A nanobody series against a bacterial Mrr-like domain

A tyrosine on a helix, offering both a flat aromatic face and a polar hydroxyl, is the most distinctive residue of the site considered here. It belongs to a bacterial restriction system protein containing an Mrr-like N-terminal domain, and the sequence used may represent a single domain of that protein. The binder is a nanobody (VHH).

Target sequence: MPIPDYQTLMLPLLRLAGDAQEHRFRDAVEQLAVEFGISDEERSAMLPSGTAPLFDNRVGWARTYLKQAALIESRKRGVFRITPTGAELLSKNPSPLLSHNLSLP

Starting nanobody sequence: EVQLVESGGGLVQPGGSLTLSCAASDSTSGIVFMAWYRQAPGKKRELVAGISTAGSTLYMDSVKGRFTISRDNAKNSVYLQMNSLRAEDTAVYYCAAFVLGADLHFYWGQGTLVTVSS

In silico complex, binder last:
């Protein structure tokens, strides 16, 4: 199975932040890896440059675009939180997953 | 697939005004956020202003008070009124849209050049 691109990861990453709590980027990468069933071998796949794992890099770009659009914010390095704008976007998604609390009780 | 079509760029003198327009071609799309980015030669593309469908706005610090973003939800269109233009505002301005469907997608227009020069 191909590793998802950053476009595919943006909404799941935003949903992860939907509990309005502070999230560490490293923890978000692990949570998304579980959600998408990313194997240990896929987690080890590197960028062509060899500088970073491909999956981690794609989650990083998803975070960058969400932050640039002010849907998430970062008050200190390595952490992020949903903004009011991001929460508004999630409340307007008509999917069955978004008609419920994004953090299952 | 959403196409974004920008217009309104051009040459303007310092202190002048210009209005940029951007229309999304797909009226059935779930556009939830539209924004203007800009990129000057040799620089990274940066967010200038954004607006949600609910009307929430944001602006980069250097344009606050000079630029105003607005939208027409019926046309899936966004406008950037640029007043008191300065030489440092010279850039290619890109319209962008976050579209929420089954997934969230970020779309770019082709850009429109704004040149502020005497």
């Amino acid at each position: 199975m191909p590793i998802p691109d950053y476009q595919t990861l943006m909404l799941p990453l935003l949903r992860l932040a939907g509990d309005a709590q502070e999230h560490r980027f490293r923890d978000a990468v692990e949570q998304l890896a579980v959600e998408f069933g990313i194997s240990d071998e896929e987690r080890s796949a590197m960028l062509p440059s060899g500088t970073a794992p491909l999956f981690d890099n794609r989650v990083g770009w998803a975070r960058t675009y969400l932050k640039q659009a002010a849907l998430i914010e970062s008050r200190k390095r390595g952490v992020f939180r949903i903004t009011p704008t991001g929460a508004e976007l999630l409340s307007k998604n008509p999917s069955p997953l978004l008609s419920h609390n994004l953090s299952l009780p | 697939e959403v196409q974004l079509v920008e217009s309104g760029g051009g040459l303007v003198q310092p202190g002048g005004s210009l209005t940029l327009s951007c229309a999304a071609s797909d009226s059935t799309s779930g556009i939830v956020f539209m924004a203007w980015y800009r990129q000057a030669p040799g620089k990274k593309r940066e967010l200038v202003a954004g607006i949600s469908t609910a009307g929430s706005t944001l602006y980069m610090d250097s344009v606050k008070g000079r630029f105003t973003i607005s939208r027409d939800n019926a046309k899936n269109s966004v406008y950037l009124q640029m007043n008191s233009l300065r030489a440092e505002d010279t850039a290619v301005y890109y319209c962008a849209a976050f579209v929420l469907g089954a997934d969230l997608h970020f779309y770019w227009g082709q850009g429109t050049l704004v040149t502020v020069s005497s």

Both chains are numbered sequentially, without an antibody numbering scheme. The tyrosine is target Y65, and other helical residues of the site include Y6, Q7, M10, L11, L66, Q68, A69 and L89. Loops supply L71, K92, N93 and P94, among others. All structures and binding effects described here are predicted by computation, and none has been measured. Each candidate is built on and compared with the best design so far, called the template.

The first candidate carries S56→T in CDR2. The starting nanobody cannot be placed reliably on the target, so the serine has no assignable contacts. The candidate ranks about the same, and the mutation is not kept. T56 only grazes target E88, which suggests that the added methyl group has little to contribute.

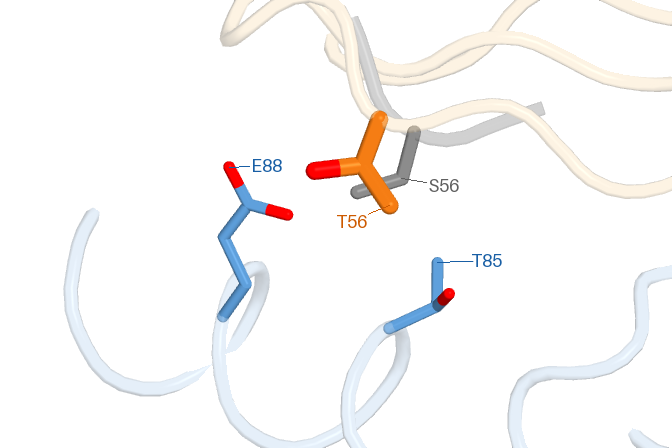
Binder S56→T near target T85 and E88, with the old side chain in gray, the new one in orange and target residues in blue. Each close-up shows one of several predicted models, with close polar atoms joined by dashes; the text counts only contacts that most of the models share.

In CDR3, F106→M exchanges a rigid ring, whose contacts are likewise undefined, for a flexible thioether chain. This candidate is a better predicted binder and becomes the template. M106 lies against target Y65, while its backbone forms a hydrogen bond with target Q7. Methionine may adapt to the tyrosine ring in a way that lets the main chain approach its polar partner.

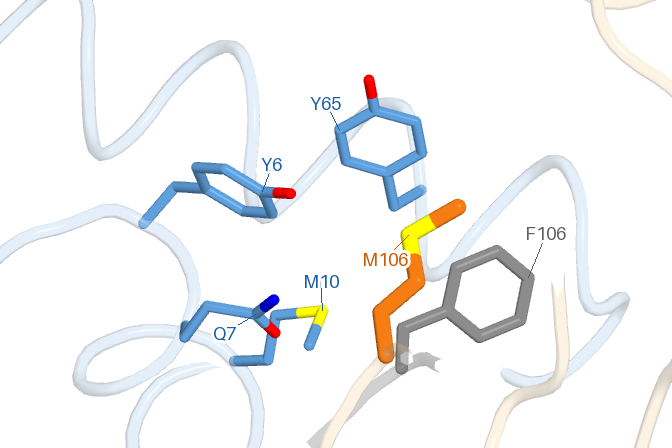
Binder F106→M with target Y6, Q7, M10 and Y65.

F98→G removes a CDR3 side chain that rests on target M10, Y65 and A69. The calculation disfavors the mutation, and F98 stays. The glycine variant has no dependable placement on the target. Losing the nonpolar contact probably leaves a gap, and glycine may also loosen the base of the loop.

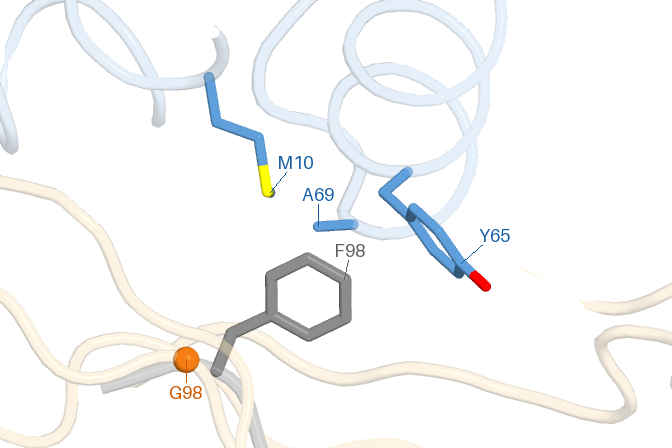
Binder F98→G with target M10, Y65 and A69.

V32→I adds a carbon to a CDR1 residue in contact with target L89. The ranking is essentially unchanged, so the template retains valine. Isoleucine meets the same leucine, and either branched side chain appears sufficient for this contact.

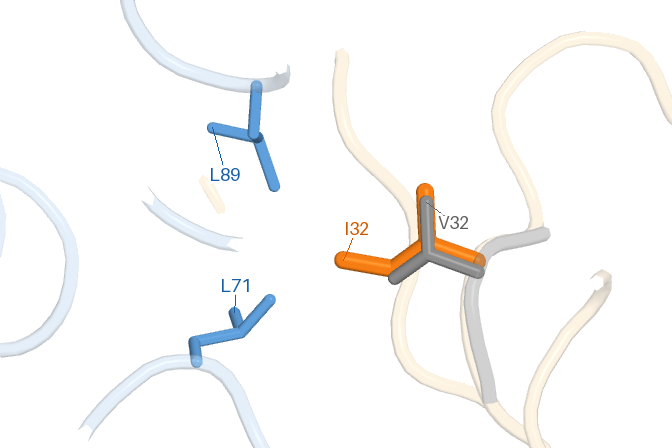
Binder V32→I beside target L71 and L89.

L104 in CDR3 lightly contacts target Q7, M10, L11, L66, L71 and L89, and L104→E places a carboxylate among them. The candidate is a far poorer predicted binder and is discarded. No reliable complex emerges. A likely cause is the cost of stripping water from a charged group in largely hydrocarbon surroundings.

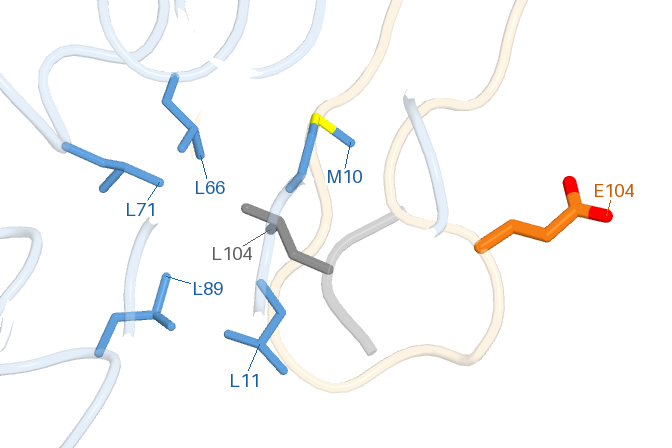
Binder L104→E, superimposed on the template's pose, with target M10, L11, L66, L71 and L89.

L104→Y presents the same group of target residues with an uncharged aromatic side chain. It ranks far worse, and leucine is retained. The position of this variant is uncertain, but the ring may be too long for the available space, and its hydroxyl may lack a partner.

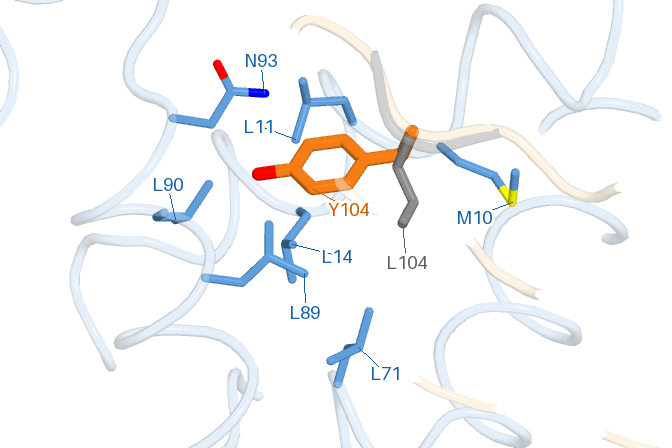
Binder L104→Y, overlaid on the template's pose, with target residues including M10, L11, L14 and L89.

L104→W replaces that lightly contacting leucine with the largest side chain. The mutation is computed to be strongly unfavorable and is dropped. Again the model gives no trustworthy arrangement. Extra nonpolar surface is evidently not enough, plausibly because a broad, rigid indole cannot fit among the target's side chains.

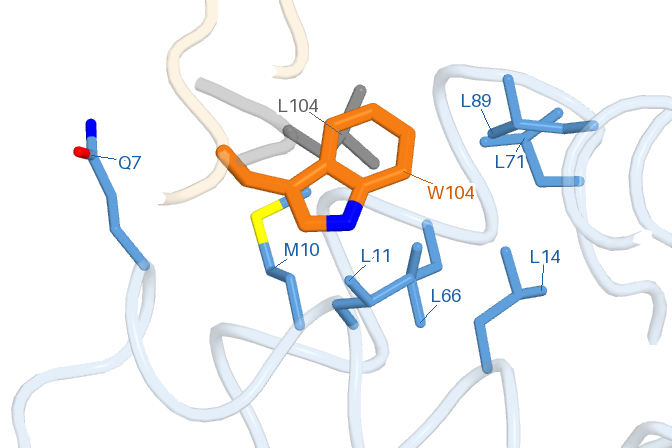
Binder L104→W with target residues including Q7, M10, L11, L66 and L89.

The next candidate combines L104→F, in the same nonpolar surroundings, with H105→L, which replaces a histidine lying against target Q7. It ranks worse, and neither mutation is carried forward. Its contacts cannot be assigned with confidence. The phenyl ring may crowd its neighbors, or leucine may suit the polar glutamine less well than histidine does, but the two effects cannot be separated.

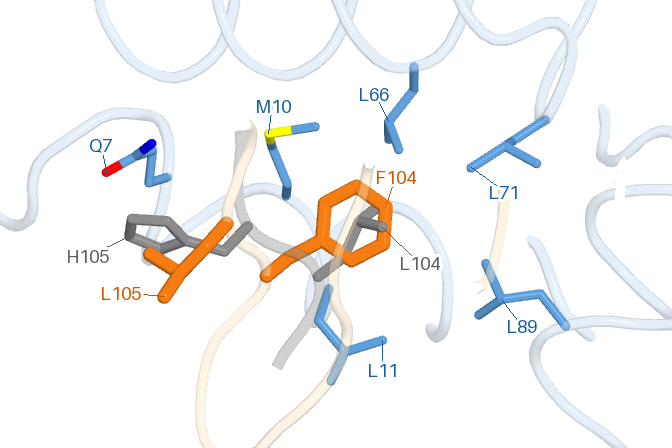
Binder L104→F and H105→L with target Q7, M10, L11, L66, L71 and L89.

Elsewhere in CDR3, L100→Y alters a residue that contacts target L89 and N93. The calculation favors this candidate, which becomes the template. Y100 keeps both partners and also reaches target L11. The longer aromatic side chain probably helps by spanning nonpolar residues from separate parts of the target chain.

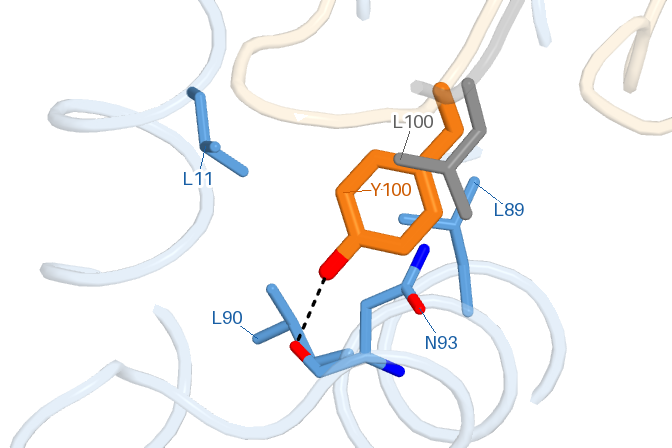
Binder L100→Y with target L11, L89, L90 and N93.

Y100→V substitutes a short, branched residue for the tyrosine spanning target L11, L89 and N93. The result is a poorer predicted binder, and Y100 remains. Valine still meets L89 and N93 but, like the original leucine, misses L11. This supports the inference that reach matters at this position.

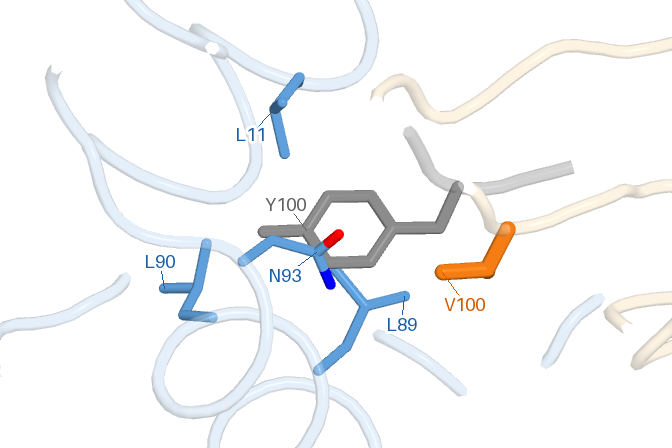
Binder Y100→V with target L11, L89, L90 and N93.

L58→N puts an amide in place of a CDR2 leucine that only brushes target Q68. The mutation is computed to be favorable and joins the template. N58 forms a hydrogen bond with the backbone of Q68, and elsewhere the backbone of binder G101 gains one with target N93. Asparagine seems to turn a marginal contact into a directional one, perhaps settling the wider interface.

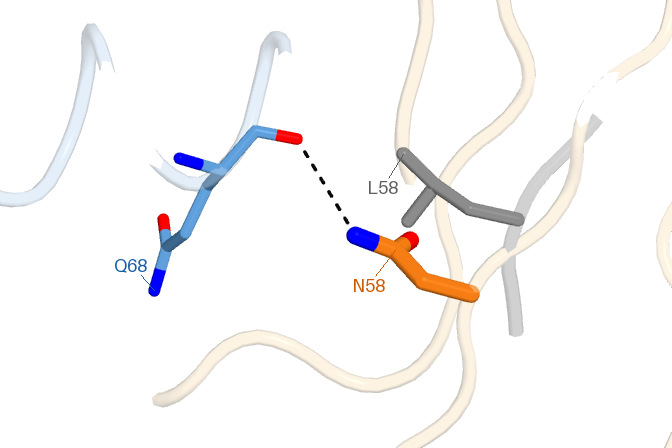
Binder L58→N beside target Q68.

G101→N adds a side chain to the CDR3 glycine whose backbone now bonds to target N93. The candidate ranks about level with the template and is not adopted. N101 makes no persistent contact with the target, so the glycine's hydrogen bond is probably not a major contributor by itself.

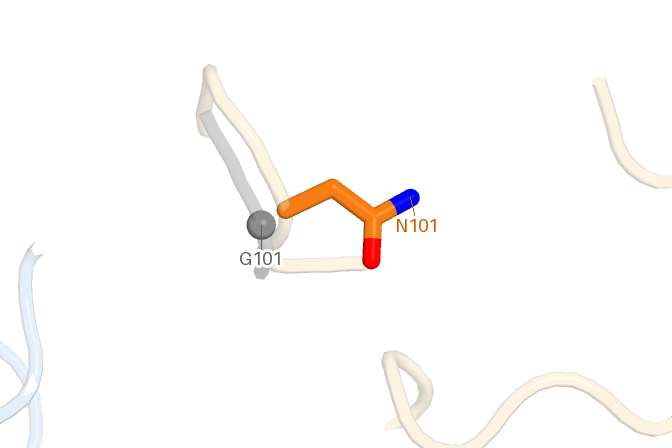
Binder G101→N, with no target residue close enough to be drawn.

M106→D introduces a short acidic side chain where methionine rests on target Y65 and bonds through its backbone to target Q7. The calculation strongly disfavors it, and methionine is kept. The variant has no well-defined binding position. Aspartate has the same backbone groups, so the likelier causes are lost packing against the tyrosine and the partial burial of a charge.

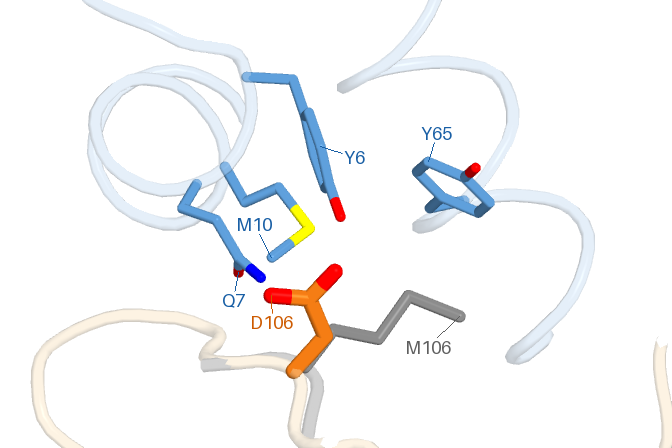
Binder M106→D, superimposed on the template's pose, with target Y6, Q7, M10 and Y65.

In the current template, L104 sits against target M10 and L11, and L104→I moves its branch point without changing its size. The candidate ranks worse and is set aside. Isoleucine keeps both partners, but the nanobody shifts, and binder F98 loses its contact with target M10 while binder G101 loses its bond to target N93. Branching next to the backbone may force an adjustment that is paid for elsewhere in the loop.

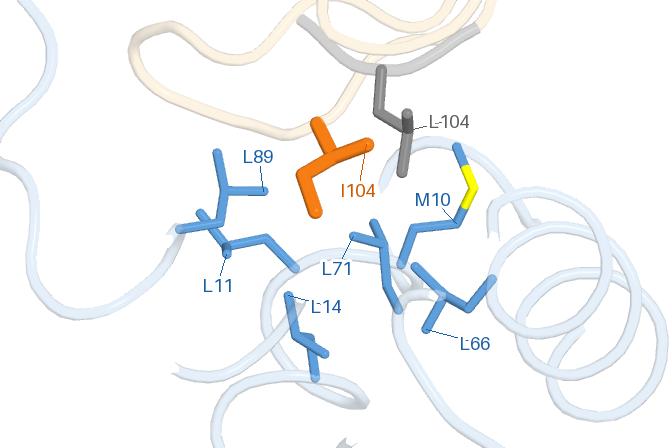
Binder L104→I with target M10, L11, L14, L66, L71 and L89.

Y100→V is then examined in the template containing N58, where the tyrosine contacts target L11, L89 and N93 and also hydrogen-bonds to the backbone of L89. It is computed to be unfavorable, and tyrosine again stays. Valine retains only L89, while the contact of binder V32 with L89 and the bond from binder G101 to N93 both disappear. The tyrosine may therefore help hold neighboring binder residues against the target.

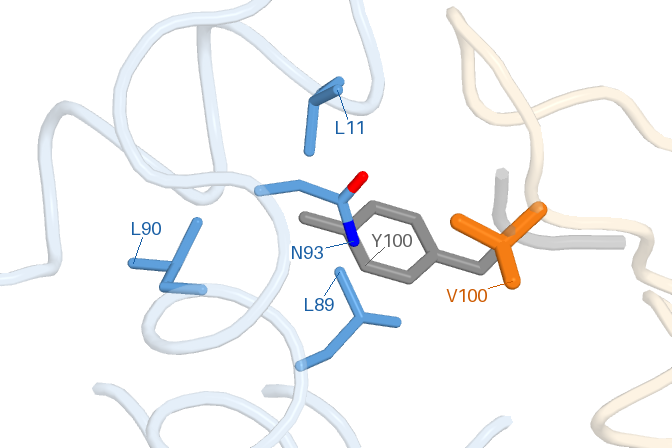
Binder Y100→V in the N58 template, with target L11, L89, L90 and N93.

Another candidate pairs two CDR3 mutations, F98→I and A102→Y. At this stage F98 contacts target M10, Y65, L66, A69 and L71, whereas A102 just skims target L11 and N93. The pair gives a better predicted binder, and both mutations enter the template. I98 packs only against M10, and Y102 lightly touches L11, N93 and P96. These contacts do not readily explain the gain, and neither mutation can be credited alone.

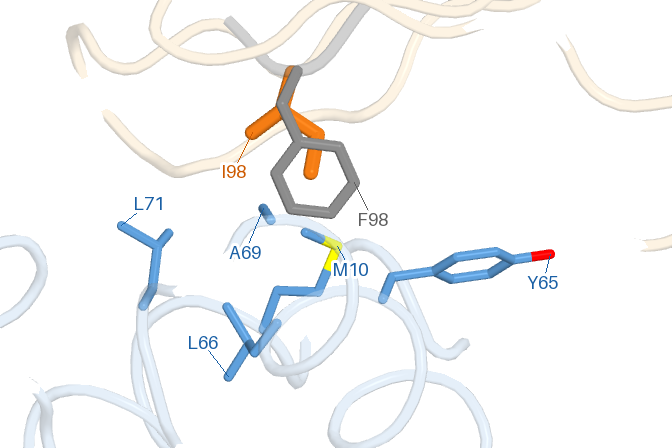
Binder F98→I, one of the paired mutations, with target M10, Y65, L66, A69 and L71.

I98→L changes the branching of the residue now resting on target M10. The candidate ranks better and becomes the template. Leucine keeps the M10 contact, but the nanobody repositions, and binder Y100 gains a hydrogen bond to the backbone of target K92 along with packing against target P94. The benefit appears to be indirect, with the shape of leucine allowing the tyrosine a closer fit to the target loop.

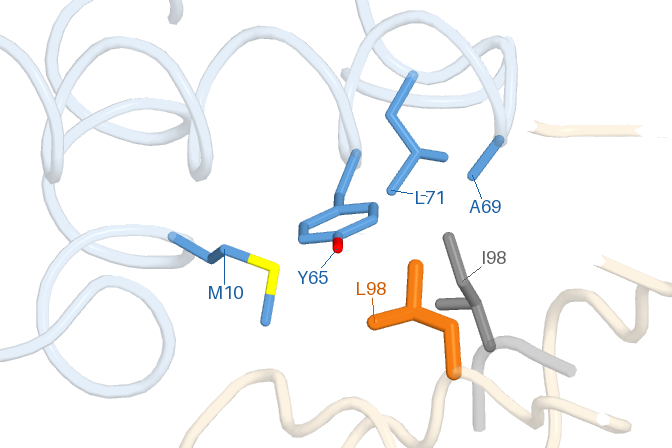
Binder I98→L with target M10, Y65, A69 and L71.

In this repositioned complex, L104→Y replaces a leucine that nestles against target M10, L11 and L89. The candidate is a far poorer predicted binder and is not retained. As with the earlier tyrosine variant, no credible placement is found, suggesting that the intervening mutations have made no room for a phenol ring.

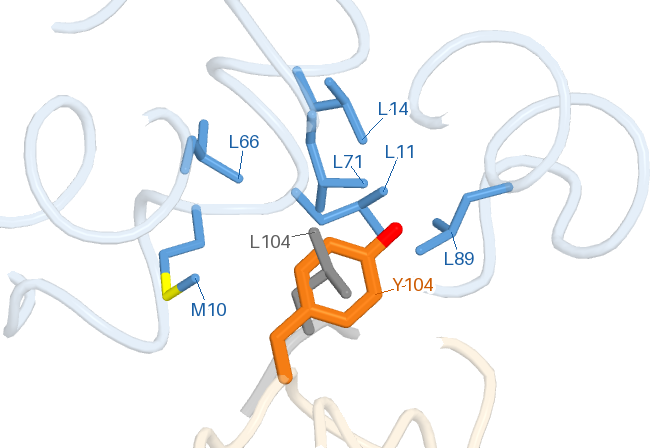
Binder L104→Y in the L98 template, with target M10, L11, L14, L66, L71 and L89.

D26→Q removes the charge from a CDR1 residue in glancing contact with target S99. The calculation finds little difference, and the template stands. Q26 has no lasting target contact, as might be expected of a position at the solvent-exposed edge of the interface.

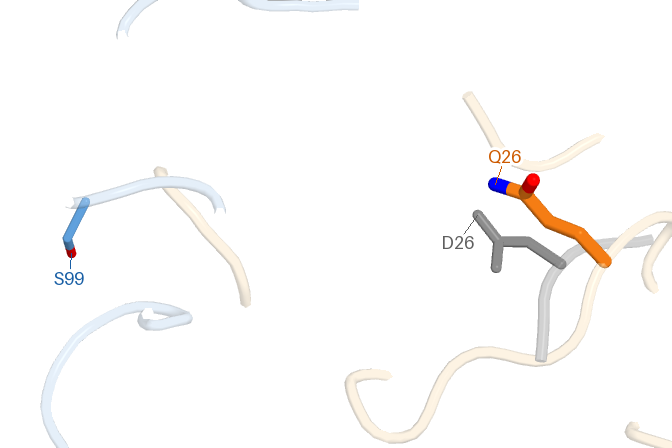
Binder D26→Q near target S99.

The best design of the series is the template obtained with I98→L. It differs from the start by L58→N, F98→L, L100→Y, A102→Y and F106→M, ranks far better, and has a confidently predicted interface.

Final nanobody sequence: EVQLVESGGGLVQPGGSLTLSCAASDSTSGIVFMAWYRQAPGKKRELVAGISTAGSTNYMDSVKGRFTISRDNAKNSVYLQMNSLRAEDTAVYYCAALVYGYDLHMYWGQGTLVTVSS

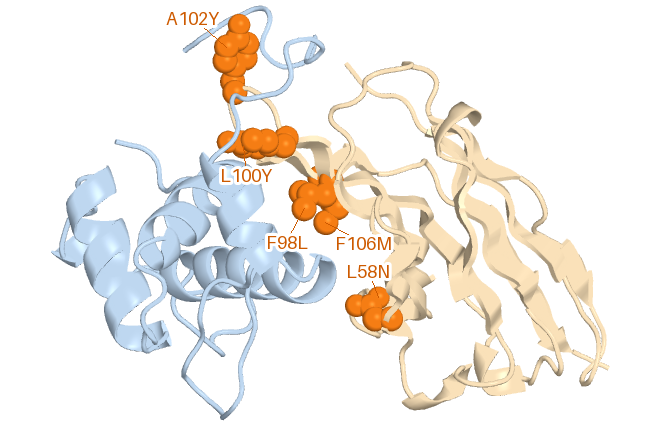
The whole final complex, with the target in pale blue, the binder in pale orange and the side chains that differ from the start as orange spheres.

The predictions favor a binder whose CDR3 covers the nonpolar surface around target M10, L11 and L89 with side chains of well-matched shape. Binder position 104 contacts these residues and prefers leucine to every alternative examined, including its isomer isoleucine. Position 98 favors a nonpolar side chain against M10, with leucine ranking above isoleucine. Position 100 favors tyrosine, which reaches target L11, L89 and P94 and can hydrogen-bond to the target backbone. Position 106 favors methionine, lying on target Y65 with its backbone bonded to target Q7. Asparagine is preferred to leucine at position 58, near target Q68, while the separate value of binder Y102 is unresolved.

Unchanged residues complete the modelled interface, although none is varied on its own. Binder H105 rests on target Q7, and binder F33 on target Q68 and A69. From the nanobody framework, Y37 packs against target Y65 and Q68 and hydrogen-bonds to the latter, L47 also meets Q68, and W108 lies against Y65 while bonding to target Y6.

The substitutions examined at binder positions 26, 32, 56 and 101 make little computed difference. The calculations argue against an acidic residue at 104 or 106, an aromatic ring or branching next to the backbone at 104, glycine at 98, and a side chain as short as valine at 100.